# Substitutions in a nanobody against a T9SS sorting domain protein

The target is the T9SS type A sorting domain-containing protein of Arachidicoccus ginsenosidivorans.

Target sequence: MIQLKAISSIFSIKAYPNPAHDFVNLHLNGVSSPKGKVFIIDLSGKVIKTQVITATDTKIDMAGLATGVYLLKYADGVHDARFRIIKK

Starting nanobody, numbered sequentially along the chain: QVQLVESGGGLVQAGGSLRLSCAASRSTLGGYLIGWYRQAPGKQRELVADIINEENIDYADSVKGRFTIARDNAKNTAYLQMNSLKPEDTAVYYCNAFLLRLDNSNLWGQGTQVTVSS

Structure prediction before any mutation:
Amino acid sequence: MIQLKAISSIFSIKAYPNPAHDFVNLHLNGVSSPKGKVFIIDLSGKVIKTQVITATDTKIDMAGLATGVYLLKYADGVHDARFRIIKK
Amino acid sequence: QVQLVESGGGLVQAGGSLRLSCAASRSTLGGYLIGWYRQAPGKQRELVADIINEENIDYADSVKGRFTIARDNAKNTAYLQMNSLKPEDTAVYYCNAFLLRLDNSNLWGQGTQVTVSS
């Protein structure tokens, strides 16, 4: 008599490290084949990078960006997430 | 202290239109992400639309082609035009401001009720 635990797959996103140097890892839970986009936005509201997200783990390149604060925004039409990332 | 105040909700028949407004109480909303979220009874709050500028607008798939988000930075106001309303659009609609330069980067309004009757 062994009952498998119910595993609740709630959608979530983690973005790390923060502060970031050369990259931010974007890790998606609760989805197996993501179809979304992430936007990197500076303090003036300018989108400086857009990246299609098709995997549960994606490395977002930050190496060419000036030191400062950025918004990372994920959207796929159903889910959304927003992160304030400090680039060093 | 910045407050967001929503207005423009109400009761409307299916197929009708409403325009929601979100006004900031005392400061410029420049340099922020403005969004509309909604929550129906017993459901989780979901994104409806958000805007950075006219070239960077997202909509939930369920509202594309029917709803339009806009912002007027001179008036510190964001708008949600809702056309072709359906009973499933019935919810409390919340305005959200995500500010990059402030310690409290995630401001919510009190909400405005939208009810769409069949």

All structures and binding changes here are computed predictions, and none is confirmed by measurement.

## 1. Leu33 to Ile

With Leu33 changed to Ile in the binder's CDR1, predicted binding is reduced. Leucine rests against the target's Leu71, Lys73 and Arg82, whereas isoleucine reaches only Leu71. The two are the same size, so branching nearer the backbone probably gives a poorer fit. The starting design remains the parent.

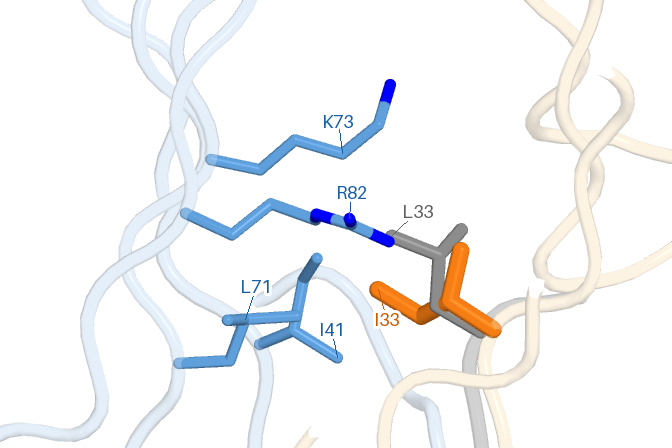
Leu33 to Ile, with the old side chain in gray, the new one in orange, and target residues Ile41, Leu71, Lys73 and Arg82 in blue. Only one of the repeated predictions is pictured each time, with dashes for its possible hydrogen bonds; the text counts only contacts that most of the models share.

## 2. Phe98 to Ile

The Phe98 to Ile variant, altered in CDR3, is expected to lose affinity. The ring lies against the target's Leu71 and Arg82, but isoleucine keeps only Arg82, and binder Asn106 loses its hydrogen bond to that arginine. A broad, flat ring may both cover the leucine and help position the arginine.

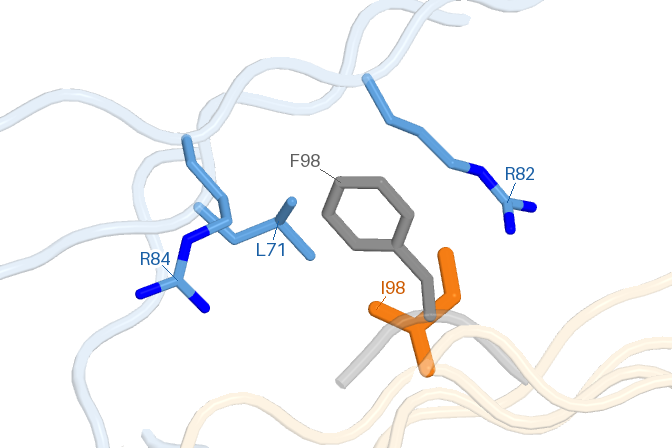
Phe98 to Ile beside target Leu71, Arg82 and Arg84.

## 3. Phe98 to Ser

For Phe98 to Ser, the computed binding outlook is strongly negative. Serine trades the ring's packing for a hydrogen bond to target Arg82, and binder Arg101 gains a backbone hydrogen bond to target Arg84. Meanwhile, binder Tyr37 stops packing against target Asp80, and binder Asn106 again loses its bond to Arg82. The new polar contacts apparently cannot replace a buried aromatic surface.

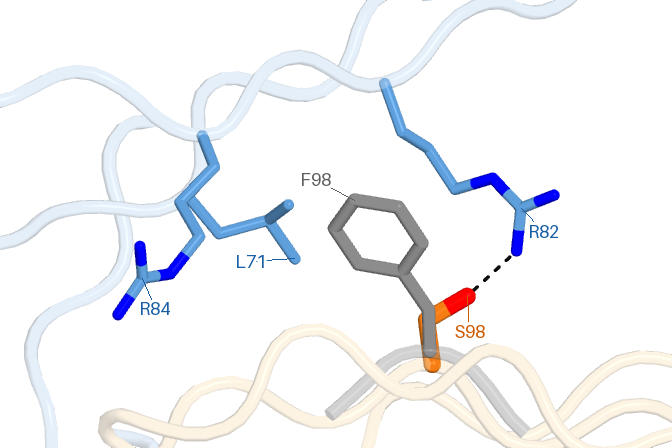
Phe98 to Ser with target Leu71, Arg82 and Arg84.

## 4. Leu102 to Arg

Carrying Leu102 to Arg in CDR3, the nanobody is predicted to bind about as before. Leucine only grazes target Arg84, and arginine makes a backbone hydrogen bond to it. Any benefit may be offset by bringing positive charges together, and the substitution is not kept.

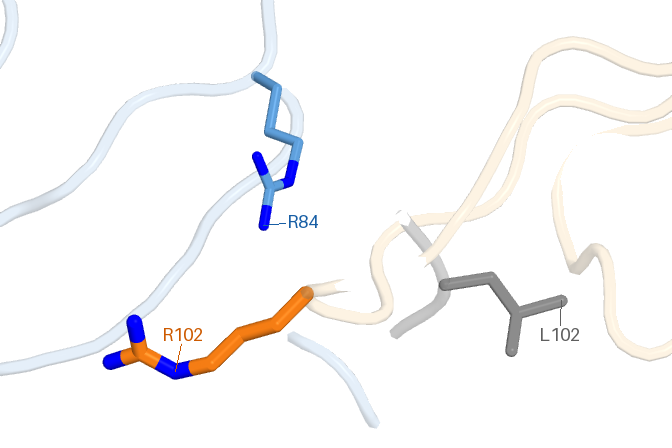
Leu102 to Arg near target Arg84, with the parent laid onto the variant's pose.

## 5. Asp58 to Arg

Built from the parent, the CDR2 variant Asp58 to Arg is modelled as a much weaker binder. Aspartate forms a salt bridge with target Lys73, and reversing the charge plausibly turns attraction into repulsion. The variant cannot be placed reliably on the target, so its contacts are unknown.

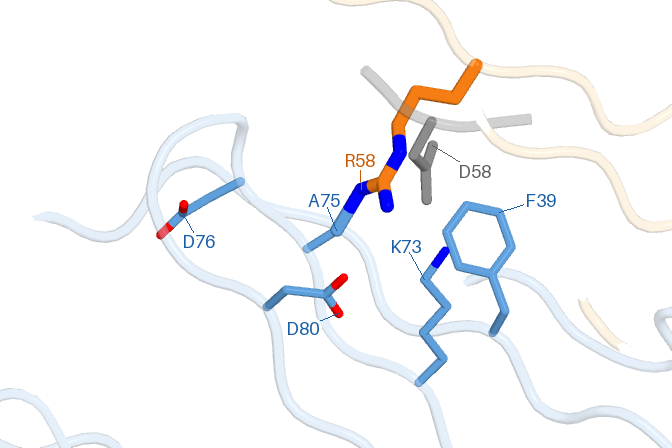
Asp58 to Arg among target Phe39, Lys73, Ala75, Asp76 and Asp80.

## 6. Leu100 to Tyr

With Leu100 changed to Tyr in CDR3, predicted binding is enhanced. Leucine contacts the target's Leu43, Tyr70 and Leu71. Tyrosine gives up Tyr70 but keeps the leucines, hydrogen bonds to the backbone of target Asp42, and meets target Arg84 through packing and a backbone hydrogen bond. Elsewhere, binder Asn53 bonds to the backbone of target Gly45, and binder Asn104 settles against Arg84.

The ring seems to suit a nonpolar patch bordered by polar groups. This variant becomes the parent.

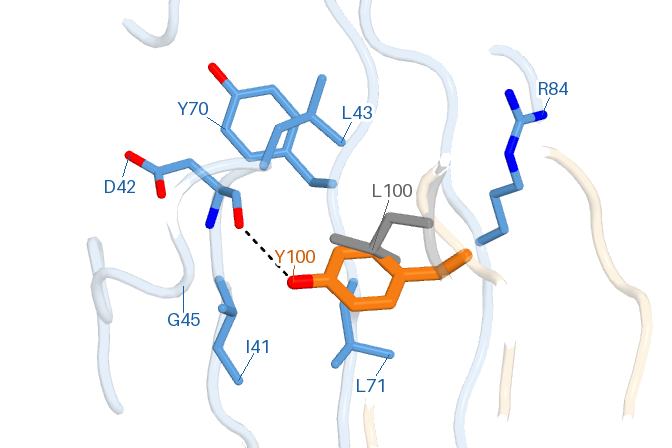
Leu100 to Tyr with target Asp42, Leu43, Tyr70, Leu71 and Arg84.

## 7. Tyr100 to Glu

The Tyr100 to Glu variant is expected to lose a great deal of affinity. The ring that lies against the target's Leu43, Leu71 and Arg84 is gone, and no dependable binding arrangement emerges. A carboxylate is costly to strip of water and is probably ill suited to these leucines.

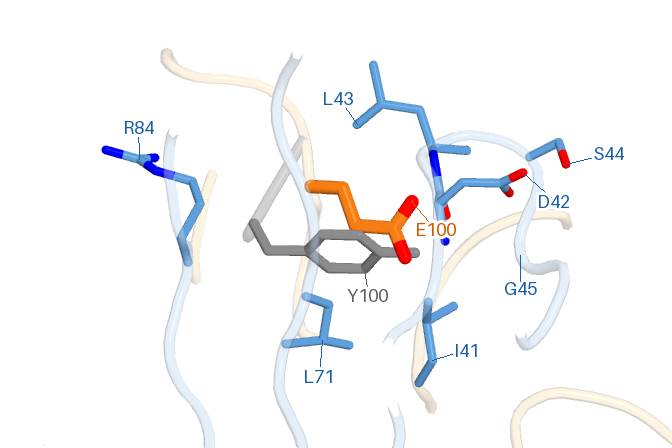
Tyr100 to Glu near target Asp42, Leu43, Leu71 and Arg84.

## 8. Leu33 to Pro

For Leu33 to Pro, the predicted effect on binding is strongly unfavorable. Like isoleucine, proline retains target Leu71 but loses Lys73 and Arg82. The contacts alone do not explain the larger penalty, which may come from proline constraining the binder's backbone.

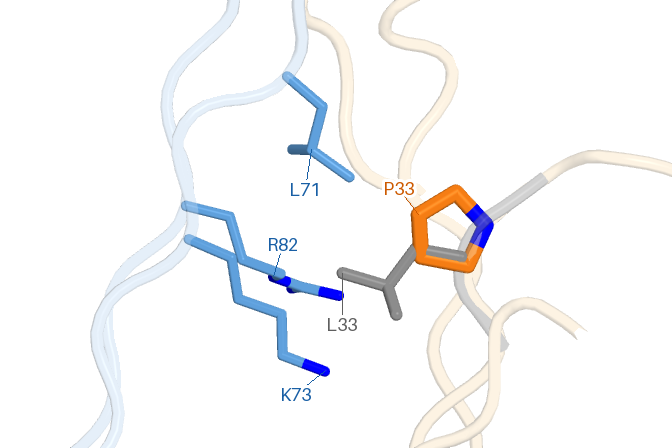
Leu33 to Pro facing target Leu71, Lys73 and Arg82.

## 9. Asn96 to Glu

Carrying Asn96 to Glu in CDR3, the nanobody is predicted to bind less readily. A hydrogen bond to target Arg82 becomes a salt bridge, but binder Asn106 loses its own bond to Arg82, and binder Phe98 parts from target Phe83. The new charge pair seems to disturb more than it contributes.

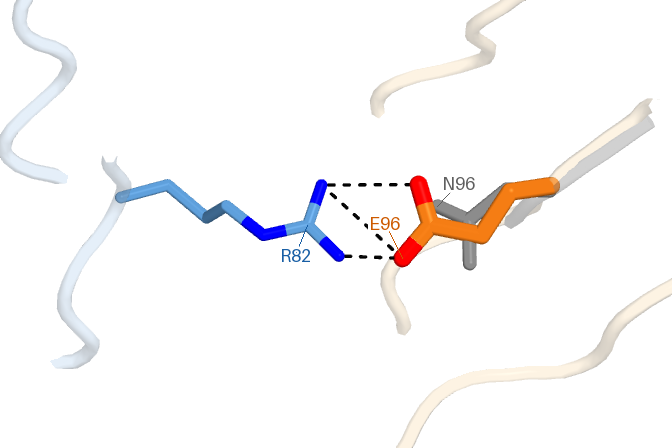
Asn96 to Glu beside target Arg82.

## 10. Asp50 to Pro

Compared with the parent, the CDR2 variant Asp50 to Pro is computed to be a far weaker binder. Proline cannot reproduce the aspartate's salt bridge with target Lys73 and may also distort the backbone. The modelled complex is too uncertain to separate these causes.

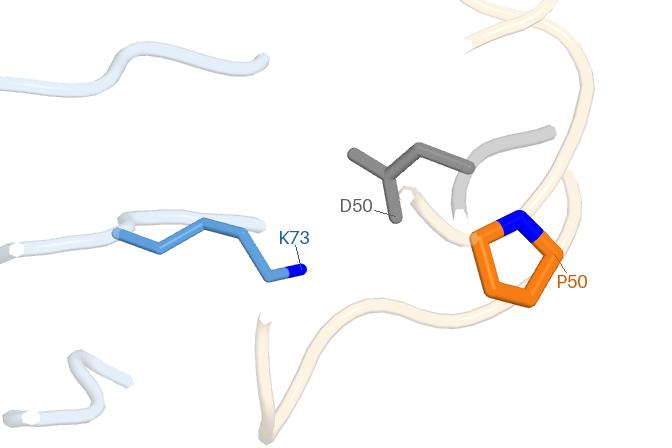
Asp50 to Pro near target Lys73, with the variant laid onto the parent's pose.

## 11. Asp50 to Tyr

With Asp50 changed to Tyr, predicted binding is sharply reduced. Again the charge that pairs with target Lys73 is removed, and again the nanobody finds no reliable placement. Since tyrosine lacks proline's backbone restriction, the missing salt bridge is a plausible shared cause, though bulk may add to it.

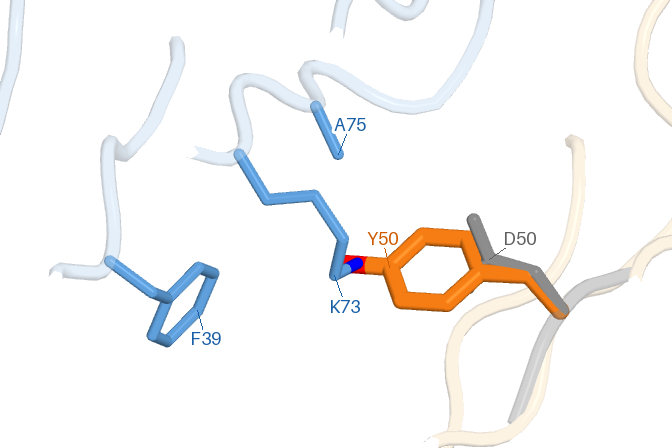
Asp50 to Tyr near target Phe39, Lys73 and Ala75, with the variant laid onto the parent's pose.

## 12. Ile52 to Tyr

The Ile52 to Tyr variant, altered in CDR2, is expected to suffer a large loss of affinity. In the parent, isoleucine touches target Ile41, and tyrosine extends this to Gly45 and Leu71. Binder Tyr37 and Tyr100 gain contact with target Arg82 and Tyr70, respectively, while binder Asn106 loses its hydrogen bond to Arg82. More contact need not mean a better fit: the ring may push the surrounding interface out of alignment.

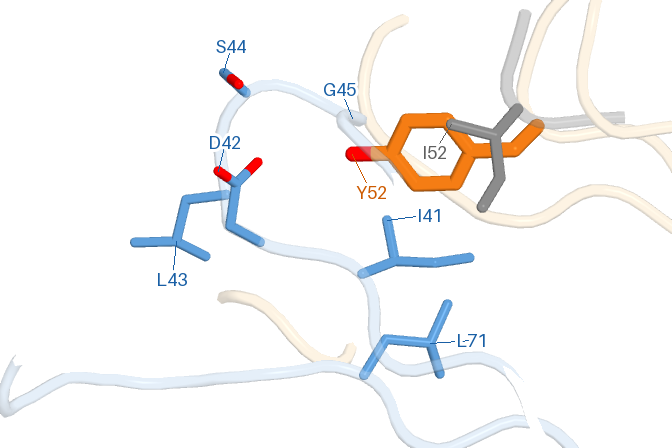
Ile52 to Tyr with target Ile41, Gly45 and Leu71.

## 13. Phe98 to Leu

For Phe98 to Leu, the computed binding outlook is very poor. Leucine keeps the target's Leu71 and Arg82 but misses Phe83. Nearby, binder Tyr100 loses its packing and backbone hydrogen bond with target Arg84, and binder Arg101 leaves target Leu43. Together with the isoleucine and serine variants, this suggests that the ring supports neighboring contacts in a way that hydrophobicity alone cannot.

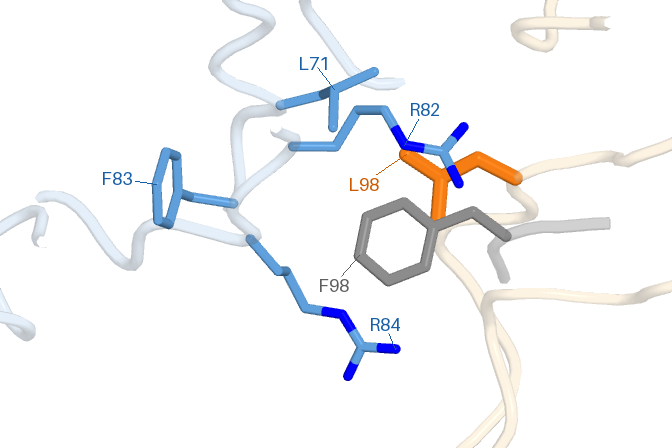
Phe98 to Leu against target Leu71, Arg82, Phe83 and Arg84.

## 14. Leu102 to Pro

Carrying Leu102 to Pro, the nanobody is predicted to bind less well. Either residue merely brushes target Arg84, and the losses lie elsewhere. Binder Asn53 and Tyr100 lose their hydrogen bonds to the target backbone at Gly45 and Asp42, respectively, and Tyr100 no longer rests against Arg84. Proline probably reshapes the CDR3 loop.

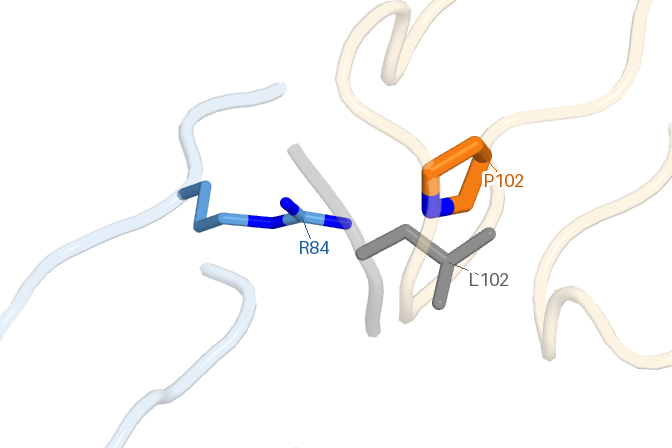
Leu102 to Pro beside target Arg84.

## 15. Asp50 to Glu

Set against the parent, the Asp50 to Glu variant is modelled as much the weaker binder. Glutamate keeps the salt bridge with target Lys73, packs against it and also pairs with target Arg82. However, it approaches the negative charge of target Asp80, and binder Asn104 loses contact with target Arg84. Repulsion may outweigh the gains, implying that length matters here as well as charge.

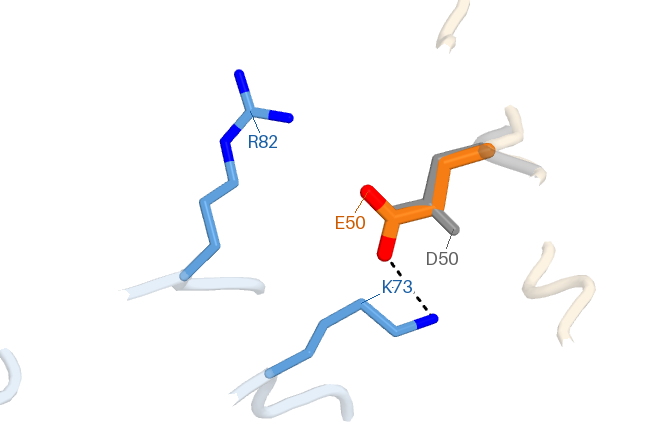
Asp50 to Glu with target Lys73 and Arg82.

## 16. Ile52 to Phe

With Ile52 changed to Phe, binding is predicted to fall. The side chain exchanges contact with target Ile41 for Gly45, while binder Tyr100 gains contact with target Tyr70. The penalty is smaller than with tyrosine, but both results suggest that an aromatic ring fits this site poorly.

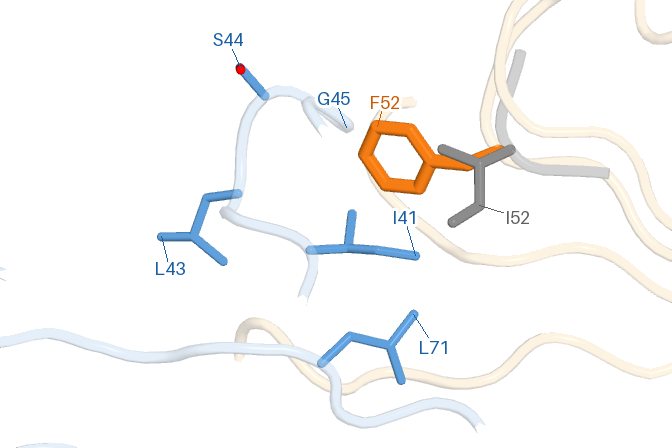
Ile52 to Phe near target Ile41, Gly45 and Leu71.

## 17. Tyr100 to Trp

The Tyr100 to Trp variant is expected to gain affinity. Tryptophan gives up the hydrogen bond to the backbone of target Asp42, but retains the backbone bond to target Arg84 and the packing with Leu43, Leu71 and Arg84. Its larger ring also spreads over the target's Ile41, Asp42, Val69 and Tyr70. Covering this largely nonpolar patch appears to be worth more than the lost bond, and the substitution is kept.

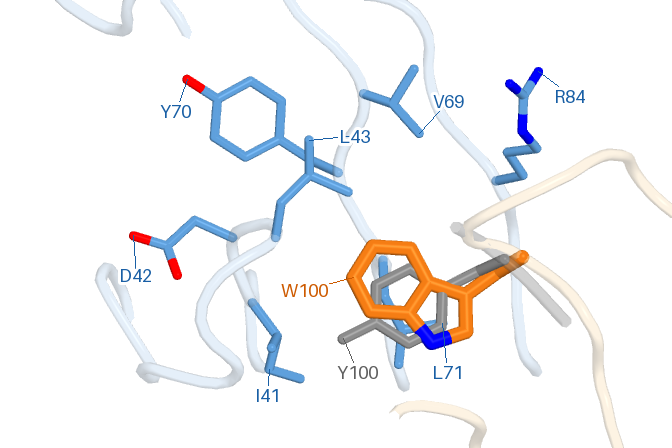
Tyr100 to Trp among target Ile41, Asp42, Leu43, Val69, Tyr70, Leu71 and Arg84.

## What this target wants from a binder

The best design is variant 17, which differs from the start only by Leu100 to Trp. It is predicted to bind far better than the starting nanobody, and its interface is modelled with confidence.

Final sequence: QVQLVESGGGLVQAGGSLRLSCAASRSTLGGYLIGWYRQAPGKQRELVADIINEENIDYADSVKGRFTIARDNAKNTAYLQMNSLKPEDTAVYYCNAFLWRLDNSNLWGQGTQVTVSS

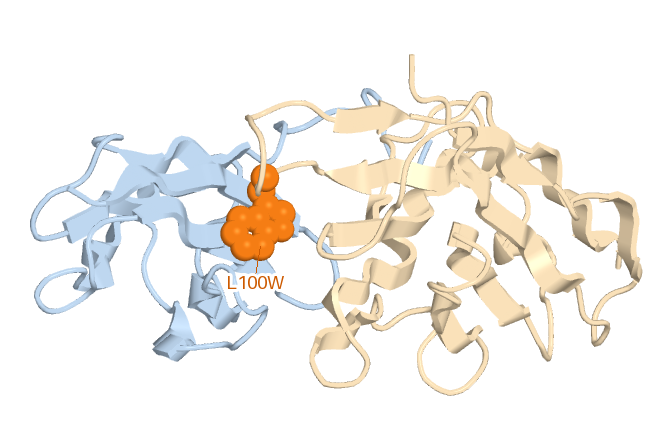
The final complex, with the target in pale blue, the binder in pale orange and the Leu100 to Trp substitution as orange spheres.

The predictions favor a large aromatic residue at binder position 100, with tryptophan the best of those tried, covering the target patch around Leu43 and Leu71. They also favor Phe98 against the target's Leu71 and Arg82 through Arg84, Leu33 spanning target Leu71, Lys73 and Arg82, and the compact Ile52 against target Ile41.

Among polar contacts, they favor binder Asp50 and Asp58 paired with target Lys73, and neutral hydrogen bonds from binder Asn96 and Asn106 to target Arg82. The binder's framework also meets target Asp80 through Tyr37 and Leu47, and target Gly77 through Asp61, although no variant tests these positions.

The predictions argue against removing or lengthening the acid at binder position 50, reversing the charge at 58, and placing glutamate at 96 or 100. They likewise disfavor aromatic rings at 52, smaller side chains at 98, isoleucine at 33, and proline at 33, 50 or 102.